Scientist: This site on the bifunctional protein PyrR from Microcystis aeruginosa mixes exposed hydrophobic side chains with arginines, lysines and a few acids. A binder has to cover the greasy parts while leaving the charges either paired or wet.

The target sequence is: MTPQLIEILSADEIRRTITRLASEVIEKSGDLNNLILIGIYTRGVPLANLIASQIESLEGVKVPVGAIDITFYRDDLDRIKTRTPAKTKMPLDVTGKTVILVDDVIYKGRTIRAAFNAIIEYGRPQKIRLLVLVDRGHRELPIHPDFTGKKLPTAAEEQVKVYLQEIDGKDGVELIK

The starting minibinder, 66 residues long, is: EFNLYLELFDRLEAGEPPAVVLADLKARAARLLEEKRDGPEWVDFLHDYRAFLDQYEEYYEELARQ

Folding the sequences together gives this model.
Amino acid sequence: MTPQLIEILSADEIRRTITRLASEVIEKSGDLNNLILIGIYTRGVPLANLIASQIESLEGVKVPVGAIDITFYRDDLDRIKTRTPAKTKMPLDVTGKTVILVDDVIYKGRTIRAAFNAIIEYGRPQKIRLLVLVDRGHRELPIHPDFTGKKLPTAAEEQVKVYLQEIDGKDGVELIK
Amino acid sequence: EFNLYLELFDRLEAGEPPAVVLADLKARAARLLEEKRDGPEWVDFLHDYRAFLDQYEEYYEELARQ
Repeated sequence: MTPQLIEILSADEIRRTITRLASEVIEKSGDLNNLILIGIYTRGVPLANLIASQIESLEGVKVPVGAIDITFYRDDLDRIKTRTPAKTKMPLDVTGKTVILVDDVIYKGRTIRAAFNAIIEYGRPQKIRLLVLVDRGHRELPIHPDFTGKKLPTAAEEQVKVYLQEIDGKDGVELIK
Repeated sequence: EFNLYLELFDRLEAGEPPAVVLADLKARAARLLEEKRDGPEWVDFLHDYRAFLDQYEEYYEELARQ
């Protein structure tokens, strides 16, 4: 059977979802001047920028955005942490800050596990929270988002594709059966 | 189920003493490791989680010396 594409979120729905997520972050984060967003490459970074832009639009507070590259955090904890290239950009000391880790899709939680441990190499956040655009379920690890754009339980063979204008030239979320 | 990374921050925000929270979470992680219920991926996670807790424990112990 030929793979079928099912639109899950249109471009307008993504924009509205990002606005809702930003409002939830504002509501739950207390002092916005103590807030840092950290995007996980690749699509977590533009997503974090979009969230920060919405927070600035709604509250007048410019929230710093960092980026974490976890490409090599898979086979061995110590070996993976030493592999290059690392594209991590941490514009501020994270110690004492509220950090929101941003990714496009959470599935089993492996990427997020690596990101939590990578962040503490740069300081000791007062708090770390997790924001994802899509939660597929099927967690192997005890990690759940604090902010979820869309819960989309999928079968193991299905795939979720997130498109963001900055990288893909369009905005959308599609399910590939 | 539970979110072990976030439980640390939730309990600290609720005002629980860091030494008490960290000791409790480390004990829970050790017990979960002995059970080995969820296979090697869970074991690797728990080792990472214990290292994470150790670094926060050291941090709060240093602050307490100030």

Colleague: The structures and binding effects I describe may be plausible, but all are predicted rather than measured. The binder meets the site mainly through helices 1 and 3. Every replacement is in the binder, and any residue numbered above 66 belongs to the target. Each round builds on the best design so far, the incumbent, and is compared with it.

Scientist: Is binding lost with F45->E?

Colleague: Yes, predicted binding declines sharply. F45, in helix 3, rests against the target's R113, L141, P142 and I143. The glutamate variant has no reliable bound arrangement, so its contacts are unknown. A carboxylate is probably costly to bury on this largely nonpolar patch, even beside an arginine. The starting design stays the incumbent.

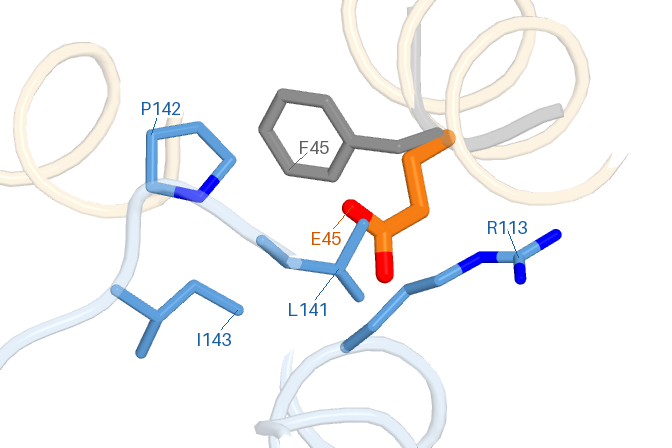
F45->E laid onto the earlier design's pose, with the old side chain gray, the new one orange, and target residues R113, L141, P142 and I143 blue. Here and below, any dashes link polar atoms that lie close in one sampled model; the text follows the consensus of the predictions, so the two can differ.

Scientist: Is it correct to say that Q55->A outperforms the incumbent?

Colleague: Correct; it is predicted to bind better, and it is carried forward. Q55 in helix 3 lies against the target's I120 and R124 and hydrogen-bonds to R124. Alanine has only a backbone hydrogen bond with R124. Elsewhere, hydrogen bonds appear from binder E1 to H144 and from the D48 backbone to N117. The smaller residue may let the binder settle a little differently.

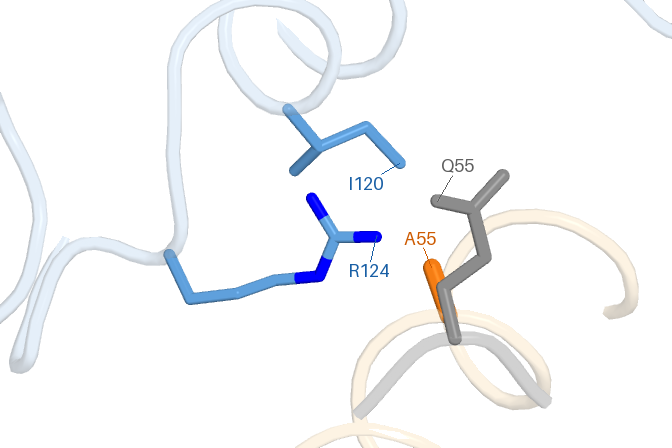
Q55->A beside target residues I120 and R124.

Scientist: How does A55->E fare against the incumbent?

Colleague: About equally, by prediction, so alanine stays. Glutamate reaches the target's I120 and forms a salt bridge with R124, where alanine offers just its backbone. Meanwhile, binder Y5 loses contact with R113 and N117, and L6 with F116. The local gain may be offset by those losses along helix 1.

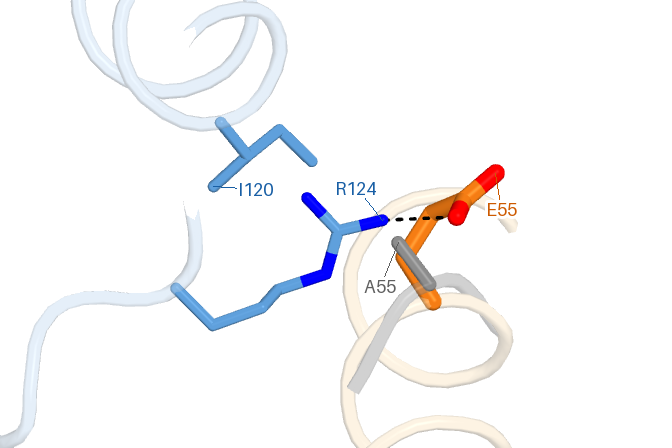
A55->E beside target residues I120 and R124.

Scientist: I'm worried that F9->D together with E41->R might wreck binding. Should I be?

Colleague: Yes, binding is predicted to worsen greatly, and neither is kept. In the incumbent, F9 of helix 1 covers the target's Q126, K127 and I128, while E41 of helix 3 sits near the like-charged E140. The variant cannot be placed on the target with confidence. Losing the ring is a plausible cause, but this round cannot separate the replacements.

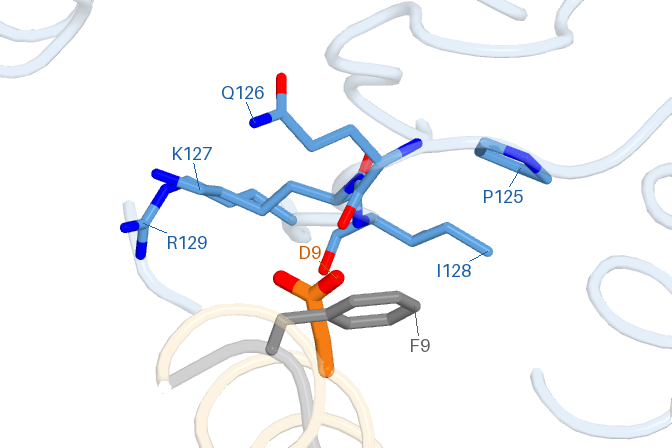
F9->D with target residues P125 through R129.

Scientist: Is binding lost with Y5->W?

Colleague: No, it's predicted to be preserved, and the incumbent stands. At this helix 1 position, both rings lie against the target's R113, F116 and I143. Tryptophan gives up tyrosine's hydrogen bond to N117. Binder D48 also changes how it bonds to N117, and F52 leaves F116. I infer that aromatic coverage matters more here than the hydroxyl.

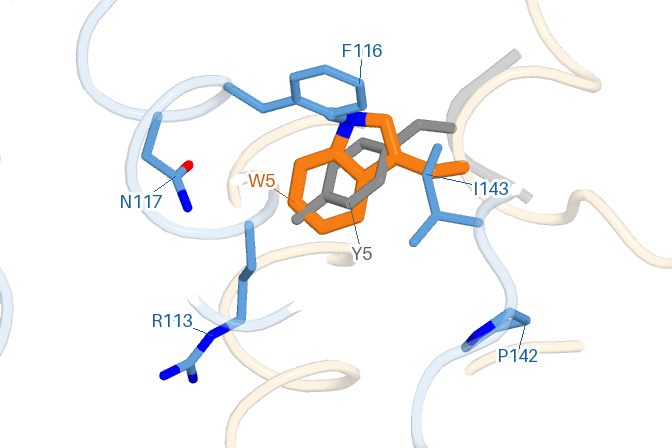
Y5->W among target residues R113, F116, N117 and I143.

Scientist: Is it correct that E41->I binds better than the incumbent in the predictions?

Colleague: Incorrect; predicted performance is on par, and E41 stays. Isoleucine removes the negative charge near the target's E140, but only grazes R110, R113, E140 and L141. Relieving that repulsion with so little new packing seems to buy nothing.

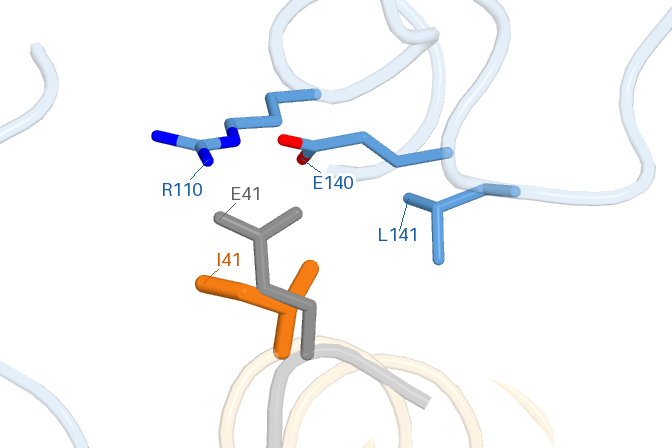
E41->I near target residues R110, E140 and L141.

Scientist: Briefly, how does Y59->Q fare?

Colleague: It fares far worse in the predictions and is dropped. Y59, late in helix 3, leans on the target's T95 and R124. With glutamine, no trustworthy complex emerges. A broad ring can lie along an arginine side chain, and a flexible amide is probably a poor substitute.

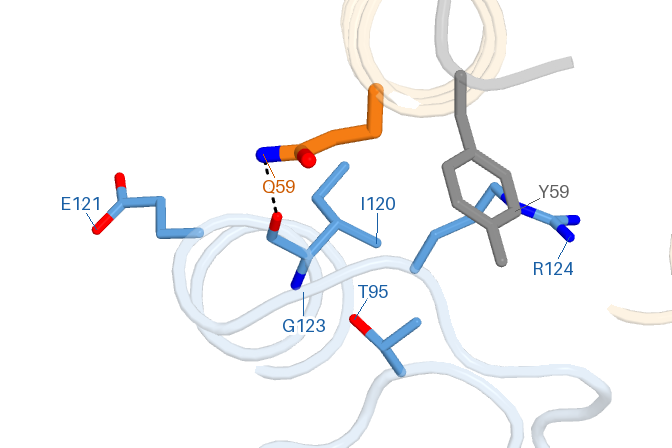
Y59->Q near target residues T95, I120 and R124.

Scientist: Should I worry that D48->Y might spoil binding?

Colleague: No, it seems to leave predicted binding alone, and the incumbent is unchanged. D48 in helix 3 forms a salt bridge with the target's R113. Tyrosine forfeits that, but keeps the packing against R113 and N117 and the backbone hydrogen bond to N117. The charge pair looks dispensable, at least when a ring takes its place.

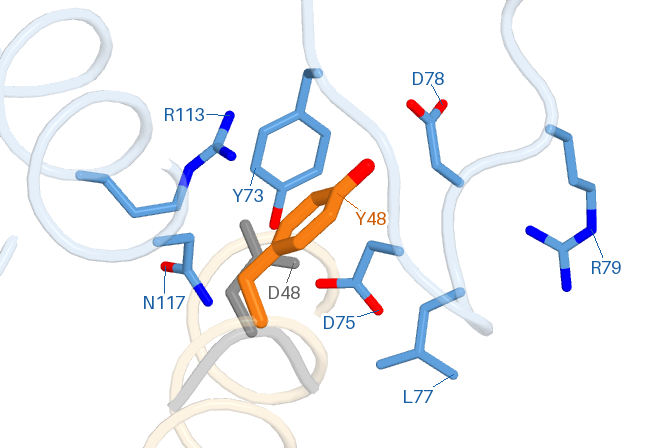
D48->Y with target residues R113 and N117, along with Y73, D75 and L77 through R79.

Scientist: Is binding lost with L4->A?

Colleague: No, there is a large predicted gain, and this becomes the incumbent, carrying both A4 and A55. L4, at the start of helix 1, presses on the target's P142, and their backbones share a hydrogen bond. Alanine keeps the bond without the packing, and binder N3 loses its contact with I143. These losses don't explain the gain. Alanine may favor the helix or ease crowding, but that is conjecture.

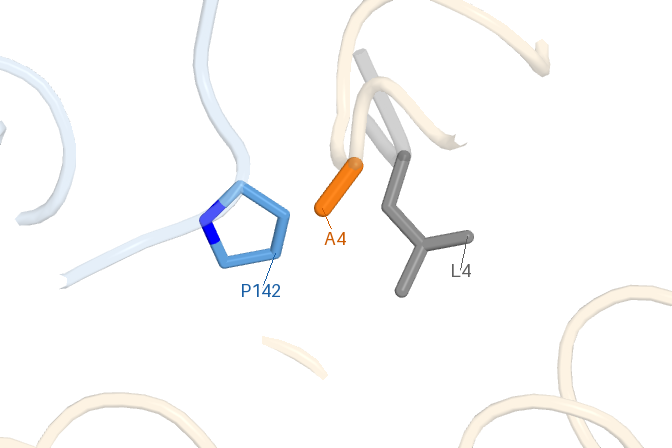
L4->A beside target residue P142.

Scientist: Would it be correct to say F45->S outperforms this incumbent?

Colleague: Incorrect; it is predicted to underperform by a wide margin, so F45 stays. Serine still touches the target's R113 and L141, and even hydrogen-bonds to R113, but no longer reaches P142. Among other shifts, binder E41 loses a salt bridge with R110, and Y59 leaves T95. Taken with the glutamate result, this suggests that a polar group cannot stand in for the ring's nonpolar bulk.

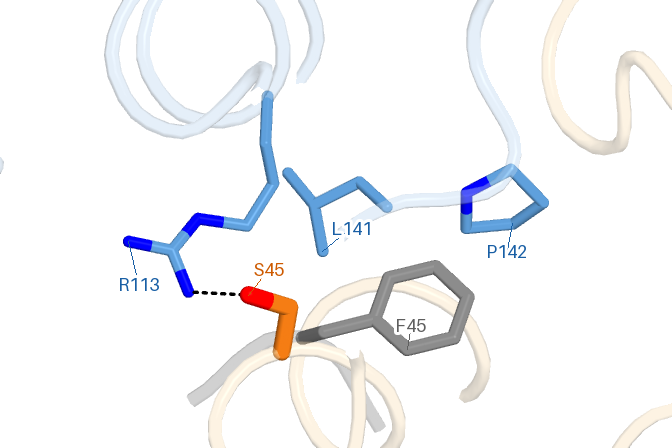
F45->S with target residues R113, L141 and P142.

Scientist: Could you sum up how F9->I fares?

Colleague: Its computed binding is far worse, and F9 is retained. Phenylalanine spans the target's Q126, K127 and I128, whereas the isoleucine variant finds no dependable placement. Here position 9 changes alone, and being hydrophobic appears insufficient. The flat ring's reach probably matters, and a beta-branched residue may also suit the helix less.

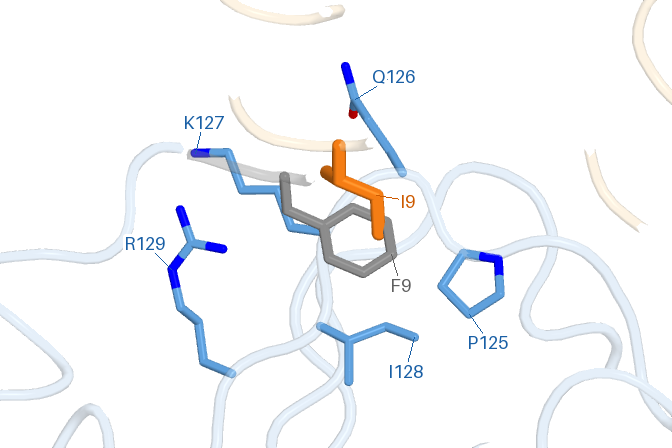
F9->I with target residues P125 through R129.

Scientist: I'm concerned that E13->Q with Y59->A might ruin binding. Should I be?

Colleague: Yes, binding is expected to fall steeply, and the pair is set aside. E13 in helix 1 forms salt bridges with the target's K127 and R129, which glutamine hardly reaches. A59 keeps contact with R124 but loses T95, and binder Y5 loses its bond to N117. New contacts from E41 to K108 and F45 to I143 apparently don't compensate. Either replacement, or both, could be responsible.

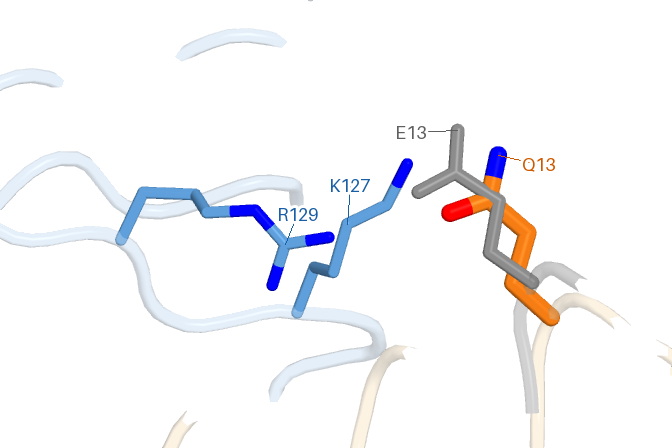
E13->Q facing target residues K127 and R129.

Scientist: Is binding lost with Y5->L?

Colleague: Yes, modelled binding declines heavily, so tyrosine stays. Leucine holds on to the target's F116 but gives up R113, I143 and the hydrogen bond to N117. Neighboring binder L6 also comes away from F116 and R129. Since tryptophan lacks that hydrogen bond too and is tolerated, the missing aromatic surface is the likelier cause.

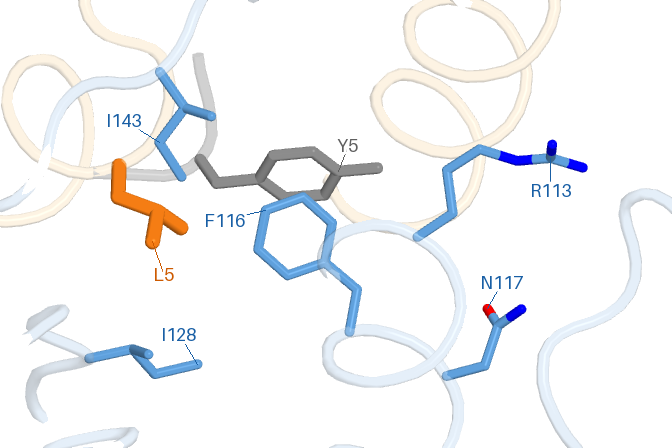
Y5->L among target residues R113, F116, N117 and I143.

Scientist: Is it correct that Y60->F outperforms the incumbent?

Colleague: Incorrect; the two are predicted to be on par, and Y60 remains. This helix 3 tyrosine only brushes the target's Q126, and phenylalanine makes no lasting contact. The hydroxyl seems to have little to do at this edge of the interface.

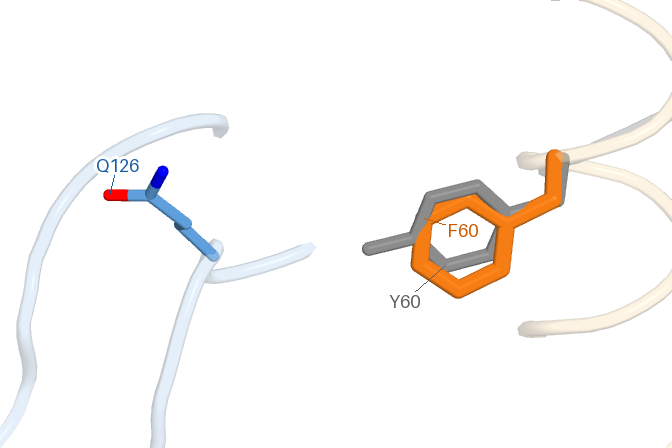
Y60->F near target residue Q126.

Scientist: How does L6->V combined with E41->L fare?

Colleague: It fares better in predicted binding, and both are kept. In helix 1, L6 touches the target's F116 and R129, while valine touches R129 and D146. L41 trades glutamate's salt bridge with R110 and repulsion from E140 for packing against K108, R110 and E140. Binder F2 gains a backbone hydrogen bond to H144, and A4 now nestles against P142. Leucine may suit the nonpolar stems of those charged side chains, but neither replacement can take the credit alone, especially as E41->I is neutral.

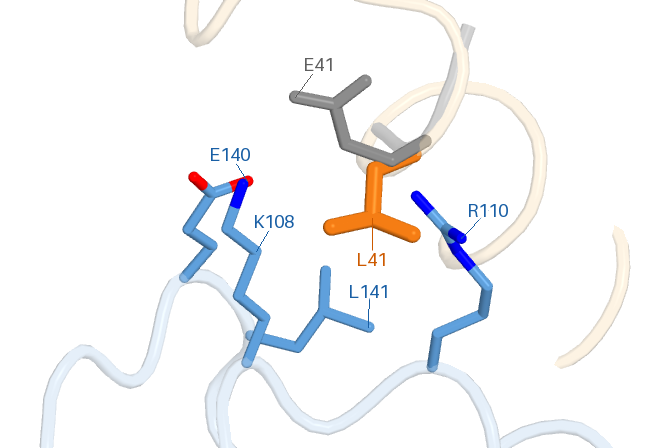
E41->L with target residues K108, R110, E140 and L141.

Scientist: Which design ranks highest overall?

Colleague: The one carrying L4->A, L6->V, E41->L and Q55->A. It is predicted to bind far better than the start, with a confidently modelled interface.

Its sequence is: EFNAYVELFDRLEAGEPPAVVLADLKARAARLLEEKRDGPLWVDFLHDYRAFLDAYEEYYEELARQ

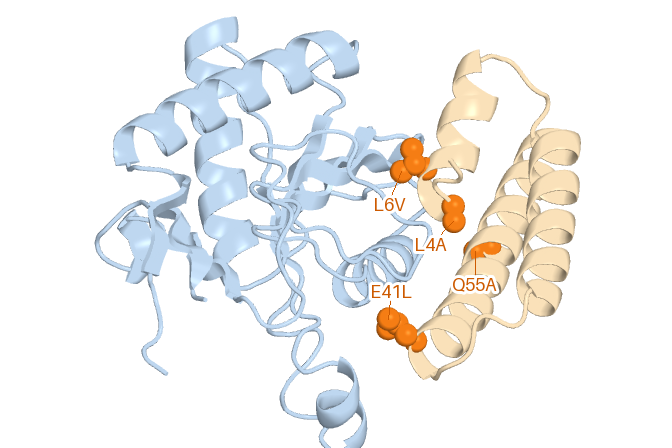
The whole final complex, with the target pale blue, the binder pale orange, and side chains that differ from the start as orange spheres.

Scientist: What does this target want from a binder?

Colleague: The predictions favor aromatic rings at binder positions 5, 9, 45 and 59. Tyrosine or tryptophan at 5 covers the target's R113, F116 and I143. F9 lies over Q126 to I128, F45 over R113, L141 and P142, and Y59 against T95 and R124. Binder W42, F52 and Y56 also make contact, and D10 and E13 pair with the basic strand around R129, though none of these is tested alone.

Around those anchors, the predictions favor alanine at 4, alanine or glutamate at 55, and valine at 6 together with leucine at 41. Positions 48 and 60 tolerate the replacements tried. The computed results argue against trading an anchor ring for a polar or aliphatic side chain, and against assuming that an extra salt bridge or hydrogen bond improves predicted binding.